User: The target is a bacterial CENP-V/GFA domain-containing protein.

Target sequence: MALLTHRGSCHCGAVRFEVDADLEAGTLRCNCSICRKTRAWLALVPADRFRLLAGEEMLADYRFGPGRIRHRFCRSCGVRPFGMSTDGRSVAVQITCLDDLSPEQLAALPIVYVDGANDRFDRPPALTSWL

Starting nanobody, numbered sequentially along the chain: QVQLQESGGGLVQAGGSLKLSCTASGLTFSRYNMGWFRQIARKKREFVASIRTFAGRENYLDSVKGRFIISRDDAKNTLYLQMNSLKPEDTAVYYCAAQLWYRFGTAPEDYDYWGQGTQVTVSS

Computed backbone of the complex, before any changes:
């Protein structure tokens, strides 16, 4: 319901962060080309609610297409704990990289399916069962 | 194609009440946070209240807290604003606005769609 501070990390622990998020306001699963490969499950937050605590030197960037998103991944373990808009205004945090949520809490989170392959965040794709 | 249509404005005496409605078409209502803004002539639109989709979190301008109640009925694609204990300074054109569910800001530029507005006039 309200903003809560969550702590997250990549798999090897070299990248660590905090984020203030209201996860009950909706989380995102998307069918776009990068999201299908990373199996993205995202919380979108304003950049000022995100704080990198460690591991900037371990992060690499991947950008493609118009280059509007920096997909940040740990070059040690390969996990992508978050992506950042190139304008610096927003961060997309991988929900499953949050370390303070139980499986029961994860299962209860509302998921909003979006048709990112067609740039439609206002509508679900036709098929969601594989997302 | 997206349309937001306000209704329920009018003239009311100070201390009175009005209920505004906003019906939406051409969008998936449950994918939008909804808000009310108001505008006094030659001034910028002022945030009045918002209600998020999903969790239903409400926000209010400080000067209307306790007097105004925002609500939404997703089955009817309708947003409401119950305005109680009205004061002459509440006189304005009231606008319905919609922003995509993942947006957070309450500035006018954070909203994607707008209604035509409905006049509320509070006489002393």
């Amino acid at each position: 319901m309200a903003l809560l501070t969550h702590r997250g990390s990549c798999h090897c622990g070299a990248v660590r962060f905090e984020v203030d998020a209201d996860l009950e306001a909706g989380t995102l699963r998307c069918n776009c080309s990068i999201c299908r490969k990373t199996r993205a499950w995202l919380a979108l937050v304003p950049a000022d609610r995100f704080r990198l605590l460690a591991g900037e030197e371990m992060l690499a960037d991947y950008r493609f297409g118009p280059g509007r998103i920096r997909h940040r991944f740990c070059r040690s373990c390969g996990v992508r704990p978050f992506g950042m808009s190139t304008d610096g205004r927003s961060v997309a945090v991988q929900i499953t990289c949050l370390d303070d949520l139980s499986p029961e809490q994860l299962a209860a989170l509302p998921i909003v399916y979006v048709d990112g392959a067609n740039d439609r965040f206002d509508r679900p794709p036709a098929l969601t069962s594989w997302l | 194609q997206v349309q937001l249509q306000e209704s329920g404005g009018g003239l009311v005496q100070a201390g009175g009440s009005l209920k505004l409605s906003c019906t939406a078409s051409g969008l998936t209502f449950s994918r939008y946070n909804m808000g009310w803004f108001r505008q006094i002539a030659r001034k910028k639109r002022e945030f009045v209240a918002s209600i998020r989709t999903f969790a239903g979190r409400e926000n209010y301008l400080d000067s209307v807290k306790g007097r105004f109640i925002i609500s939404r009925d997703d089955a009817k694609n309708t947003l409401y604003l119950q305005m109680n204990s009205l004061k002459p300074e509440d006189t304005a054109v009231y606008y319905c606005a919609a922003q995509l569910w993942y947006r957070f800001g309450t500035a006018p530029e954070d909203y994607d769609y707008w209604g035509q507005g409905t006049q509320v006039t509070v006489s002393s």

All structures and binding effects here are computed predictions, not measurements.

How would you describe the impact of R31Y with A55G on binding?

Advisor: Strongly positive, the predictions say, so this mutant becomes the parent sequence. In CDR1, Y31 keeps the arginine's contacts with target V112, D122 and R123 and its hydrogen bond to the Y113 backbone, and adds P124. A neutral ring may suit a surface bearing a proline and an arginine better than a positive charge does. In CDR2, A55 grazes target E24 and A25, and G55 only E24. Binder F104 also moves from target P46 to A25. Neither swap can take sole credit.

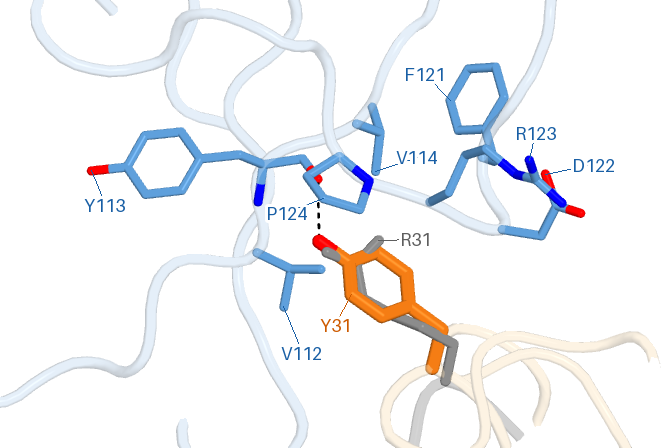
R31Y beside target V112, Y113 and D122 to P124, with the old side chain gray, the new one orange and target residues blue. Each close-up shows one of several predicted models, with close polar atoms joined by dashes; some don't hold up in repeat predictions, and the text doesn't count them.

User: Do Y32D and F54Y leave binding unchanged?

Advisor: No, predicted binding drops sharply, and the parent stays. Binder Y32 only brushes target D122, while F54 rests on A25, G26 and V112. The mutant has no reliable pose, so its contacts are unknown. An aspartate might be repelled by D122, or the added hydroxyl might sit badly on a nonpolar patch.

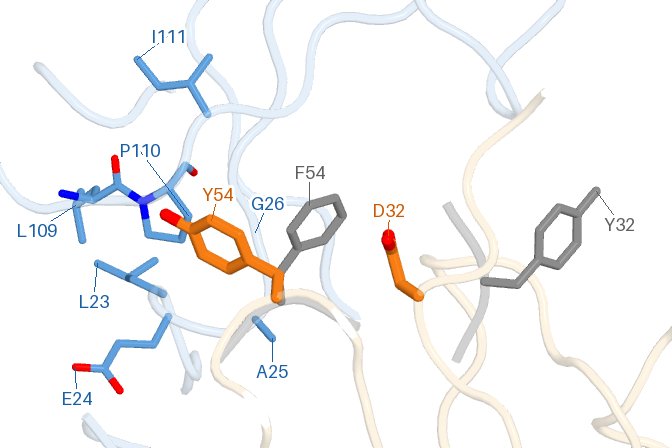
F54Y and Y32D laid onto the parent's pose, with target E24, A25, G26 and P110.

User: With F54I, would the binder hold the target more firmly?

Advisor: Yes, it is predicted to, and this becomes the parent. I54 retains the phenylalanine's contacts with target A25, G26 and V112 and picks up P110. A compact, branched hydrophobic side chain seems to fit here better than a flat ring.

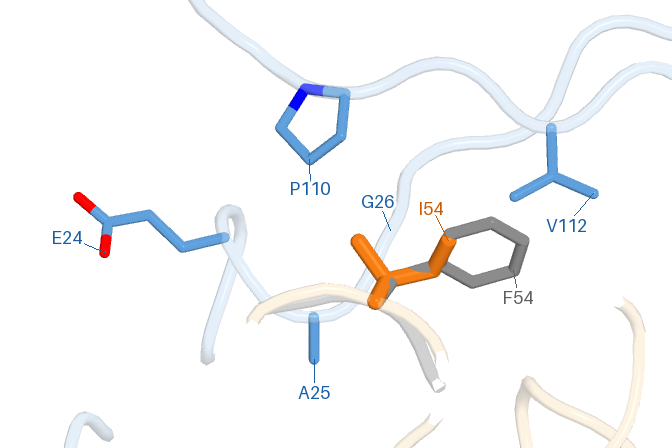
F54I with target A25, G26, P110 and V112.

User: Does Y102F, in CDR3, do anything to binding at all?

Advisor: Not really. It is predicted to be neutral and is not kept. Y102 lies against target L44, and F102 against both L44 and F121. The ring appears to be enough without its hydroxyl, though the extra contact brings no clear gain.

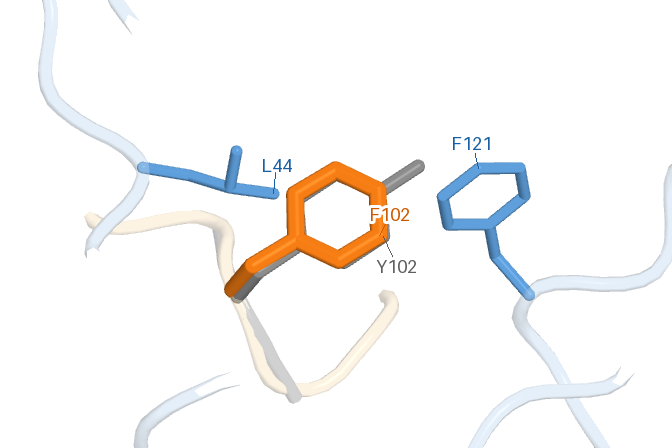
Y102F with target L44 and F121.

User: Do Y32N and L100I disrupt association with the target?

Advisor: No, modelled association is essentially unaffected, and the parent stays. Binder Y32 rests on target D122, whereas N32 has no lasting contact. In CDR3, I100 meets D122 just as L100 does. The ring at 32 therefore looks dispensable, so its loss alone is unlikely to explain the result with Y32D and F54Y.

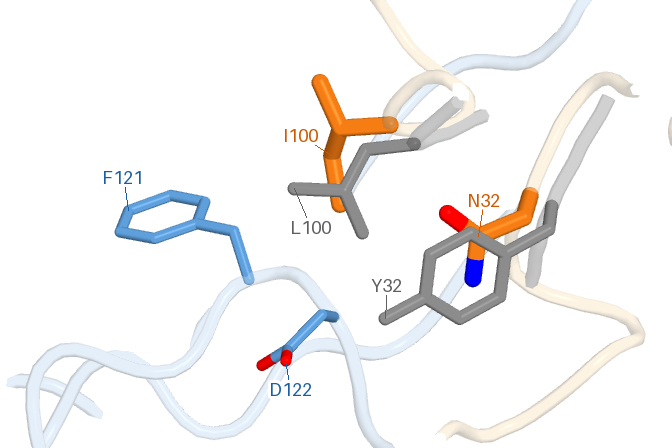
L100I and Y32N with target F121 and D122.

User: Is the T28G mutant worse at binding than the parent sequence?

Advisor: No, they are predicted to be comparable, so the swap is dropped. Binder T28, in CDR1, skims target D122 and R123, and G28 skims only D122. Elsewhere, binder R57 gains a contact with target M1. The threonine seems too peripheral to be missed.

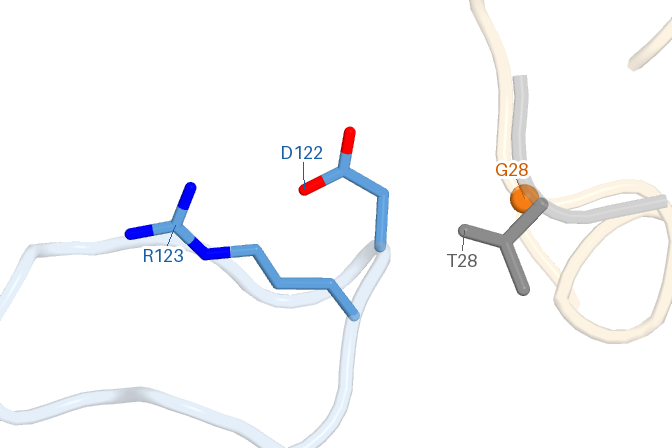
T28G with target D122 and R123.

User: What impact does R57F, in CDR2, have on binding?

Advisor: A positive one, by the predictions, and the mutant becomes the parent. R57 forms a salt bridge with target D22, while F57 lies against L3, V45, P46 and R49. Burying a ring among these mostly nonpolar groups is probably worth more than the ion pair, which competes with water.

The pose shifts too, so the gain may not be entirely local. Binder Y31 now leans on target Y113, I54 trades A25 and P110 for T27 and L28, and Y32 leaves D122.

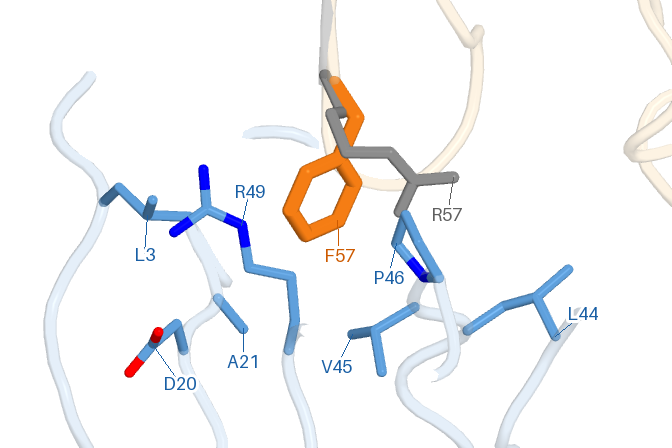
R57F with target L3, V45, P46 and R49, the old binder laid onto the new pose.

User: Does F57I leave binding unchanged?

Advisor: No, predicted binding goes down, and F57 stays. The isoleucine still reaches target P46 and R49 but loses L3 and V45. Binder G55 also loses a backbone-to-backbone hydrogen bond that it makes with target A25 in the parent. I54 gives up target L28 and gains A43 and L44, and binder R52 meets P46, but these additions do not compensate. Position 57 seems to need the breadth of a ring as well as hydrophobicity.

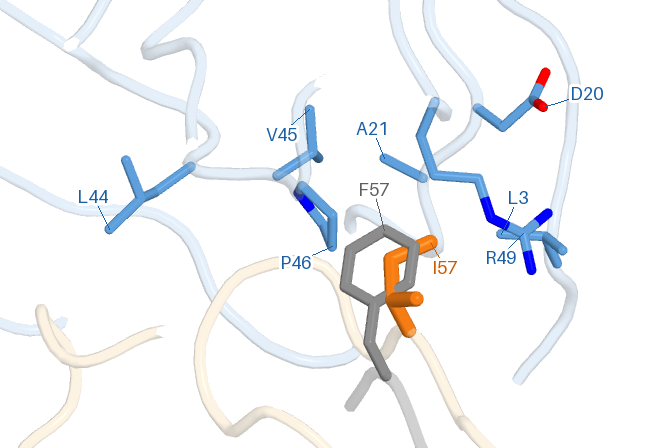
F57I with target L3, V45, P46 and R49.

User: Would Y31L with I54D give a firmer hold?

Advisor: No, the predicted hold is far weaker, and the parent stays. Binder Y31 spans target V112 to V114 and D122 to P124 and hydrogen-bonds to the Y113 backbone. I54 sits on target G26, T27, L28 and V112. The mutant yields no trustworthy pose. Leucine may cover too little of the tyrosine's site, and aspartate would bring a charge onto a largely nonpolar patch, so either or both could be responsible.

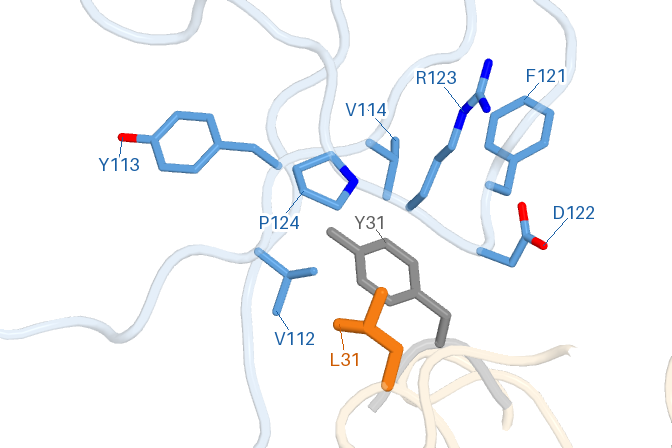
Y31L with target V112 to V114 and D122 to P124.

User: Does Y102F do anything to binding now that the parent carries F57?

Advisor: Not really. The prediction is neutral, and Y102 stays. In this pose both rings touch target F121, again suggesting that the hydroxyl adds little.

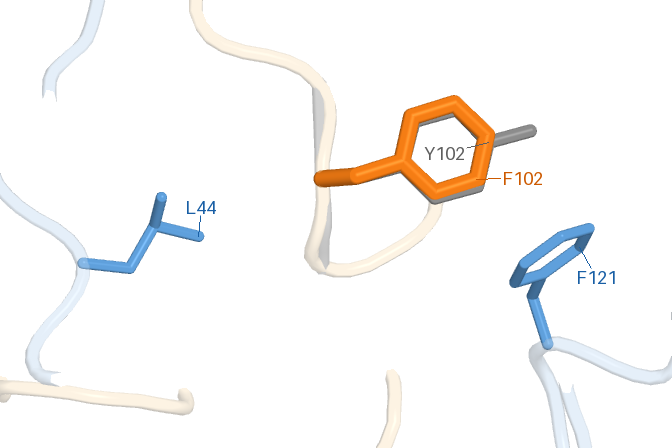
Y102F with target L44 and F121 in the F57 background.

User: Do T53S and P108E disrupt association?

Advisor: No, predicted association is about the same, and neither is kept. At binder position 53, in CDR2, threonine and serine both just graze target A25. At 108, in CDR3, neither proline nor glutamate makes a persistent contact. Both swaps seem to fall outside the core of the interface.

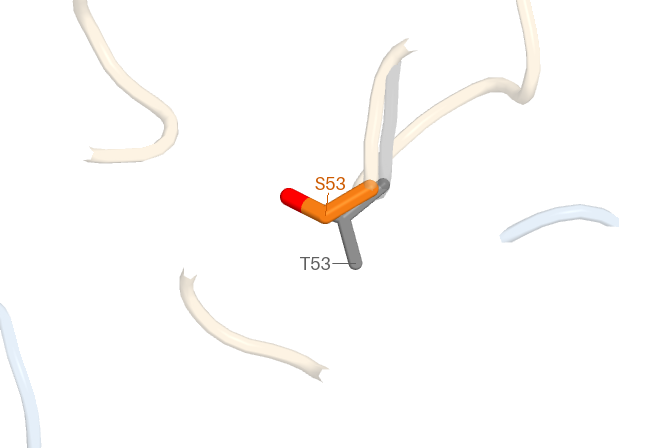
T53S, with no target residue close enough to be drawn.

User: Is the mutant with Y31N and I54F worse at binding than the parent?

Advisor: Yes, it is predicted to be far worse, and the parent stays. Binder Y31 and I54 flank target V112, with Y31 extending to P124 and I54 to L28, but the mutant has no dependable pose to compare. Earlier parents accommodate F54, which casts suspicion on the small, polar N31. That remains an inference, since the ring at 54 may fit less well in the shifted pose.

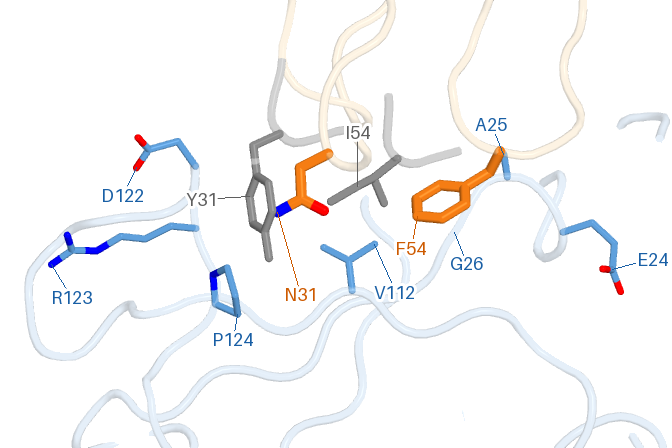
Y31N and I54F with target A25, G26, V112 and D122 to P124.

User: How would you describe the impact of P108E alone?

Advisor: Negligible, according to the predictions, so it is not carried forward. Neither side chain stays in touch with the target, and the new charge has no evident partner there.

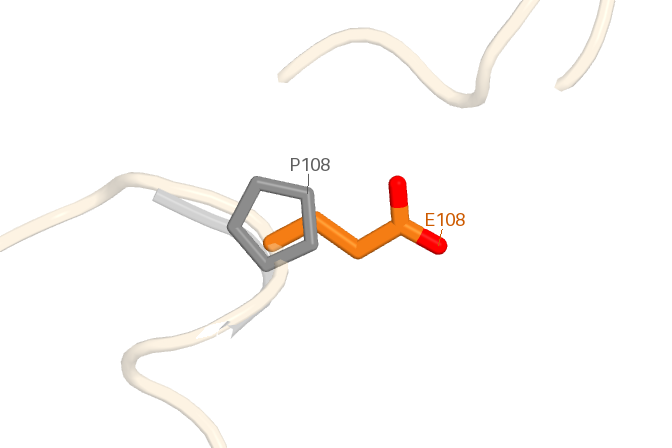
P108E, with no target residue close enough to be drawn.

User: Do T28I and A107G leave binding unchanged?

Advisor: Yes, predicted binding is about level, and the parent stays. Binder T28 brushes target D122, while the larger I28 settles against R123. In CDR3, neither A107 nor G107 has a steady hold on the target. The new contact may be too exposed to count for much.

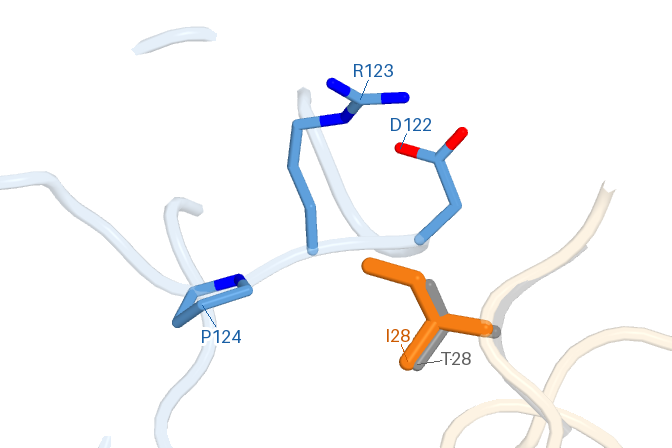
T28I with target D122, R123 and P124.

User: Would Y102F with A107G make the binder hold more firmly?

Advisor: No, it is expected to hold about as firmly as before, and neither swap is kept. F102 preserves the tyrosine's contact with target F121, and binder position 107 still has no regular partner. The lost hydroxyl and methyl groups appear to matter little.

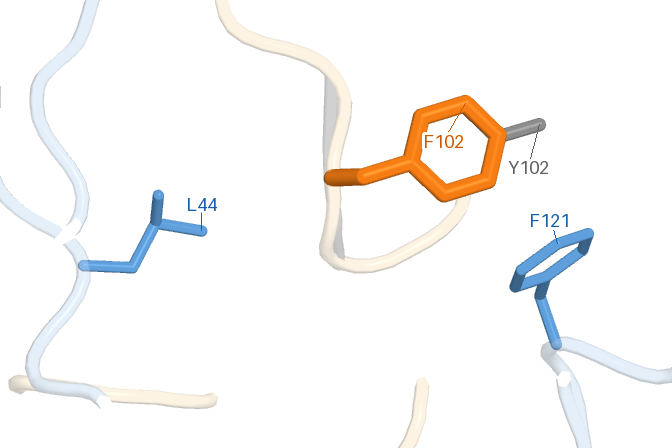
Y102F with target L44 and F121, in the mutant that also carries A107G.

User: Does T28I by itself do anything to binding?

Advisor: Not really. It is predicted to be neutral, and the parent stays. I28 again replaces a glancing contact with target D122 by a closer one with R123. With glycine also neutral in an earlier parent, side-chain size seems unimportant here.

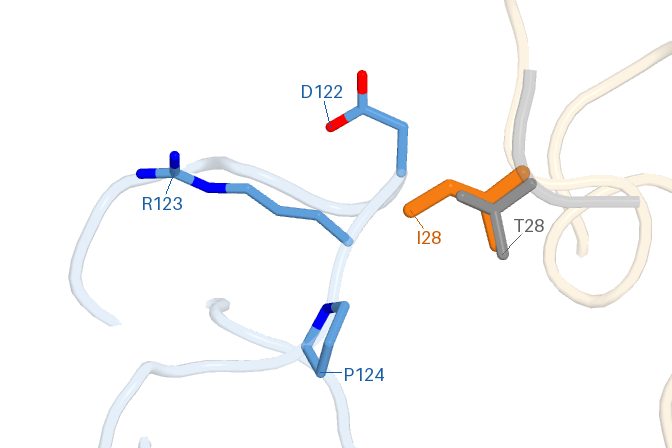
T28I alone, with target D122, R123 and P124.

User: Which design is best overall, and what does this target want from a binder?

Advisor: The best carries R31Y, F54I, A55G and R57F. It is predicted to bind far better than the starting nanobody, with a confidently modelled interface.

Its sequence: QVQLQESGGGLVQAGGSLKLSCTASGLTFSYYNMGWFRQIARKKREFVASIRTIGGFENYLDSVKGRFIISRDDAKNTLYLQMNSLKPEDTAVYYCAAQLWYRFGTAPEDYDYWGQGTQVTVSS

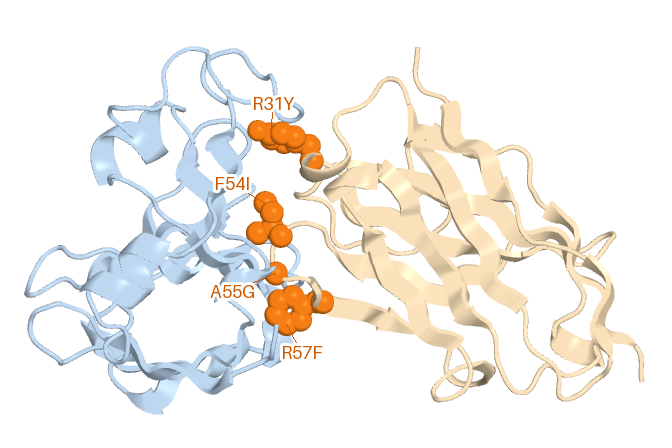
The final complex, with the target pale blue, the binder pale orange and side chains that differ from the start as orange spheres.

The predictions favor covering the target's nonpolar patches with side chains of matching shape. At binder position 31 they favor tyrosine, which spans target V112 to V114 and D122 to P124 and hydrogen-bonds to the Y113 backbone, although it is only introduced together with G55. That glycine makes a backbone hydrogen bond with target A25. The clearest evidence comes from single swaps: branched isoleucine at 54, over target G26 to L28 and V112, and broad phenylalanine at 57, over target L3, V45, P46 and R49.

CDR3 supplies the rest of the modelled interface. W101 lies on target L28, L44, V114 and F121 and hydrogen-bonds to the F121 backbone, while F104 covers target L44 to P46, R89 and S90. Neither is swapped, so their importance is inferred from contacts alone. Either tyrosine or phenylalanine serves at 102, against target F121, and leucine or isoleucine appears acceptable at 100, against D122. The swaps tried at binder positions 28, 53, 107 and 108 make little predicted difference.

The predictions argue against arginine or isoleucine in place of F57. They also caution against smaller side chains at 31, polar or charged ones at 54, and aspartate at 32, though these appear only in paired swaps, where the blame cannot be divided.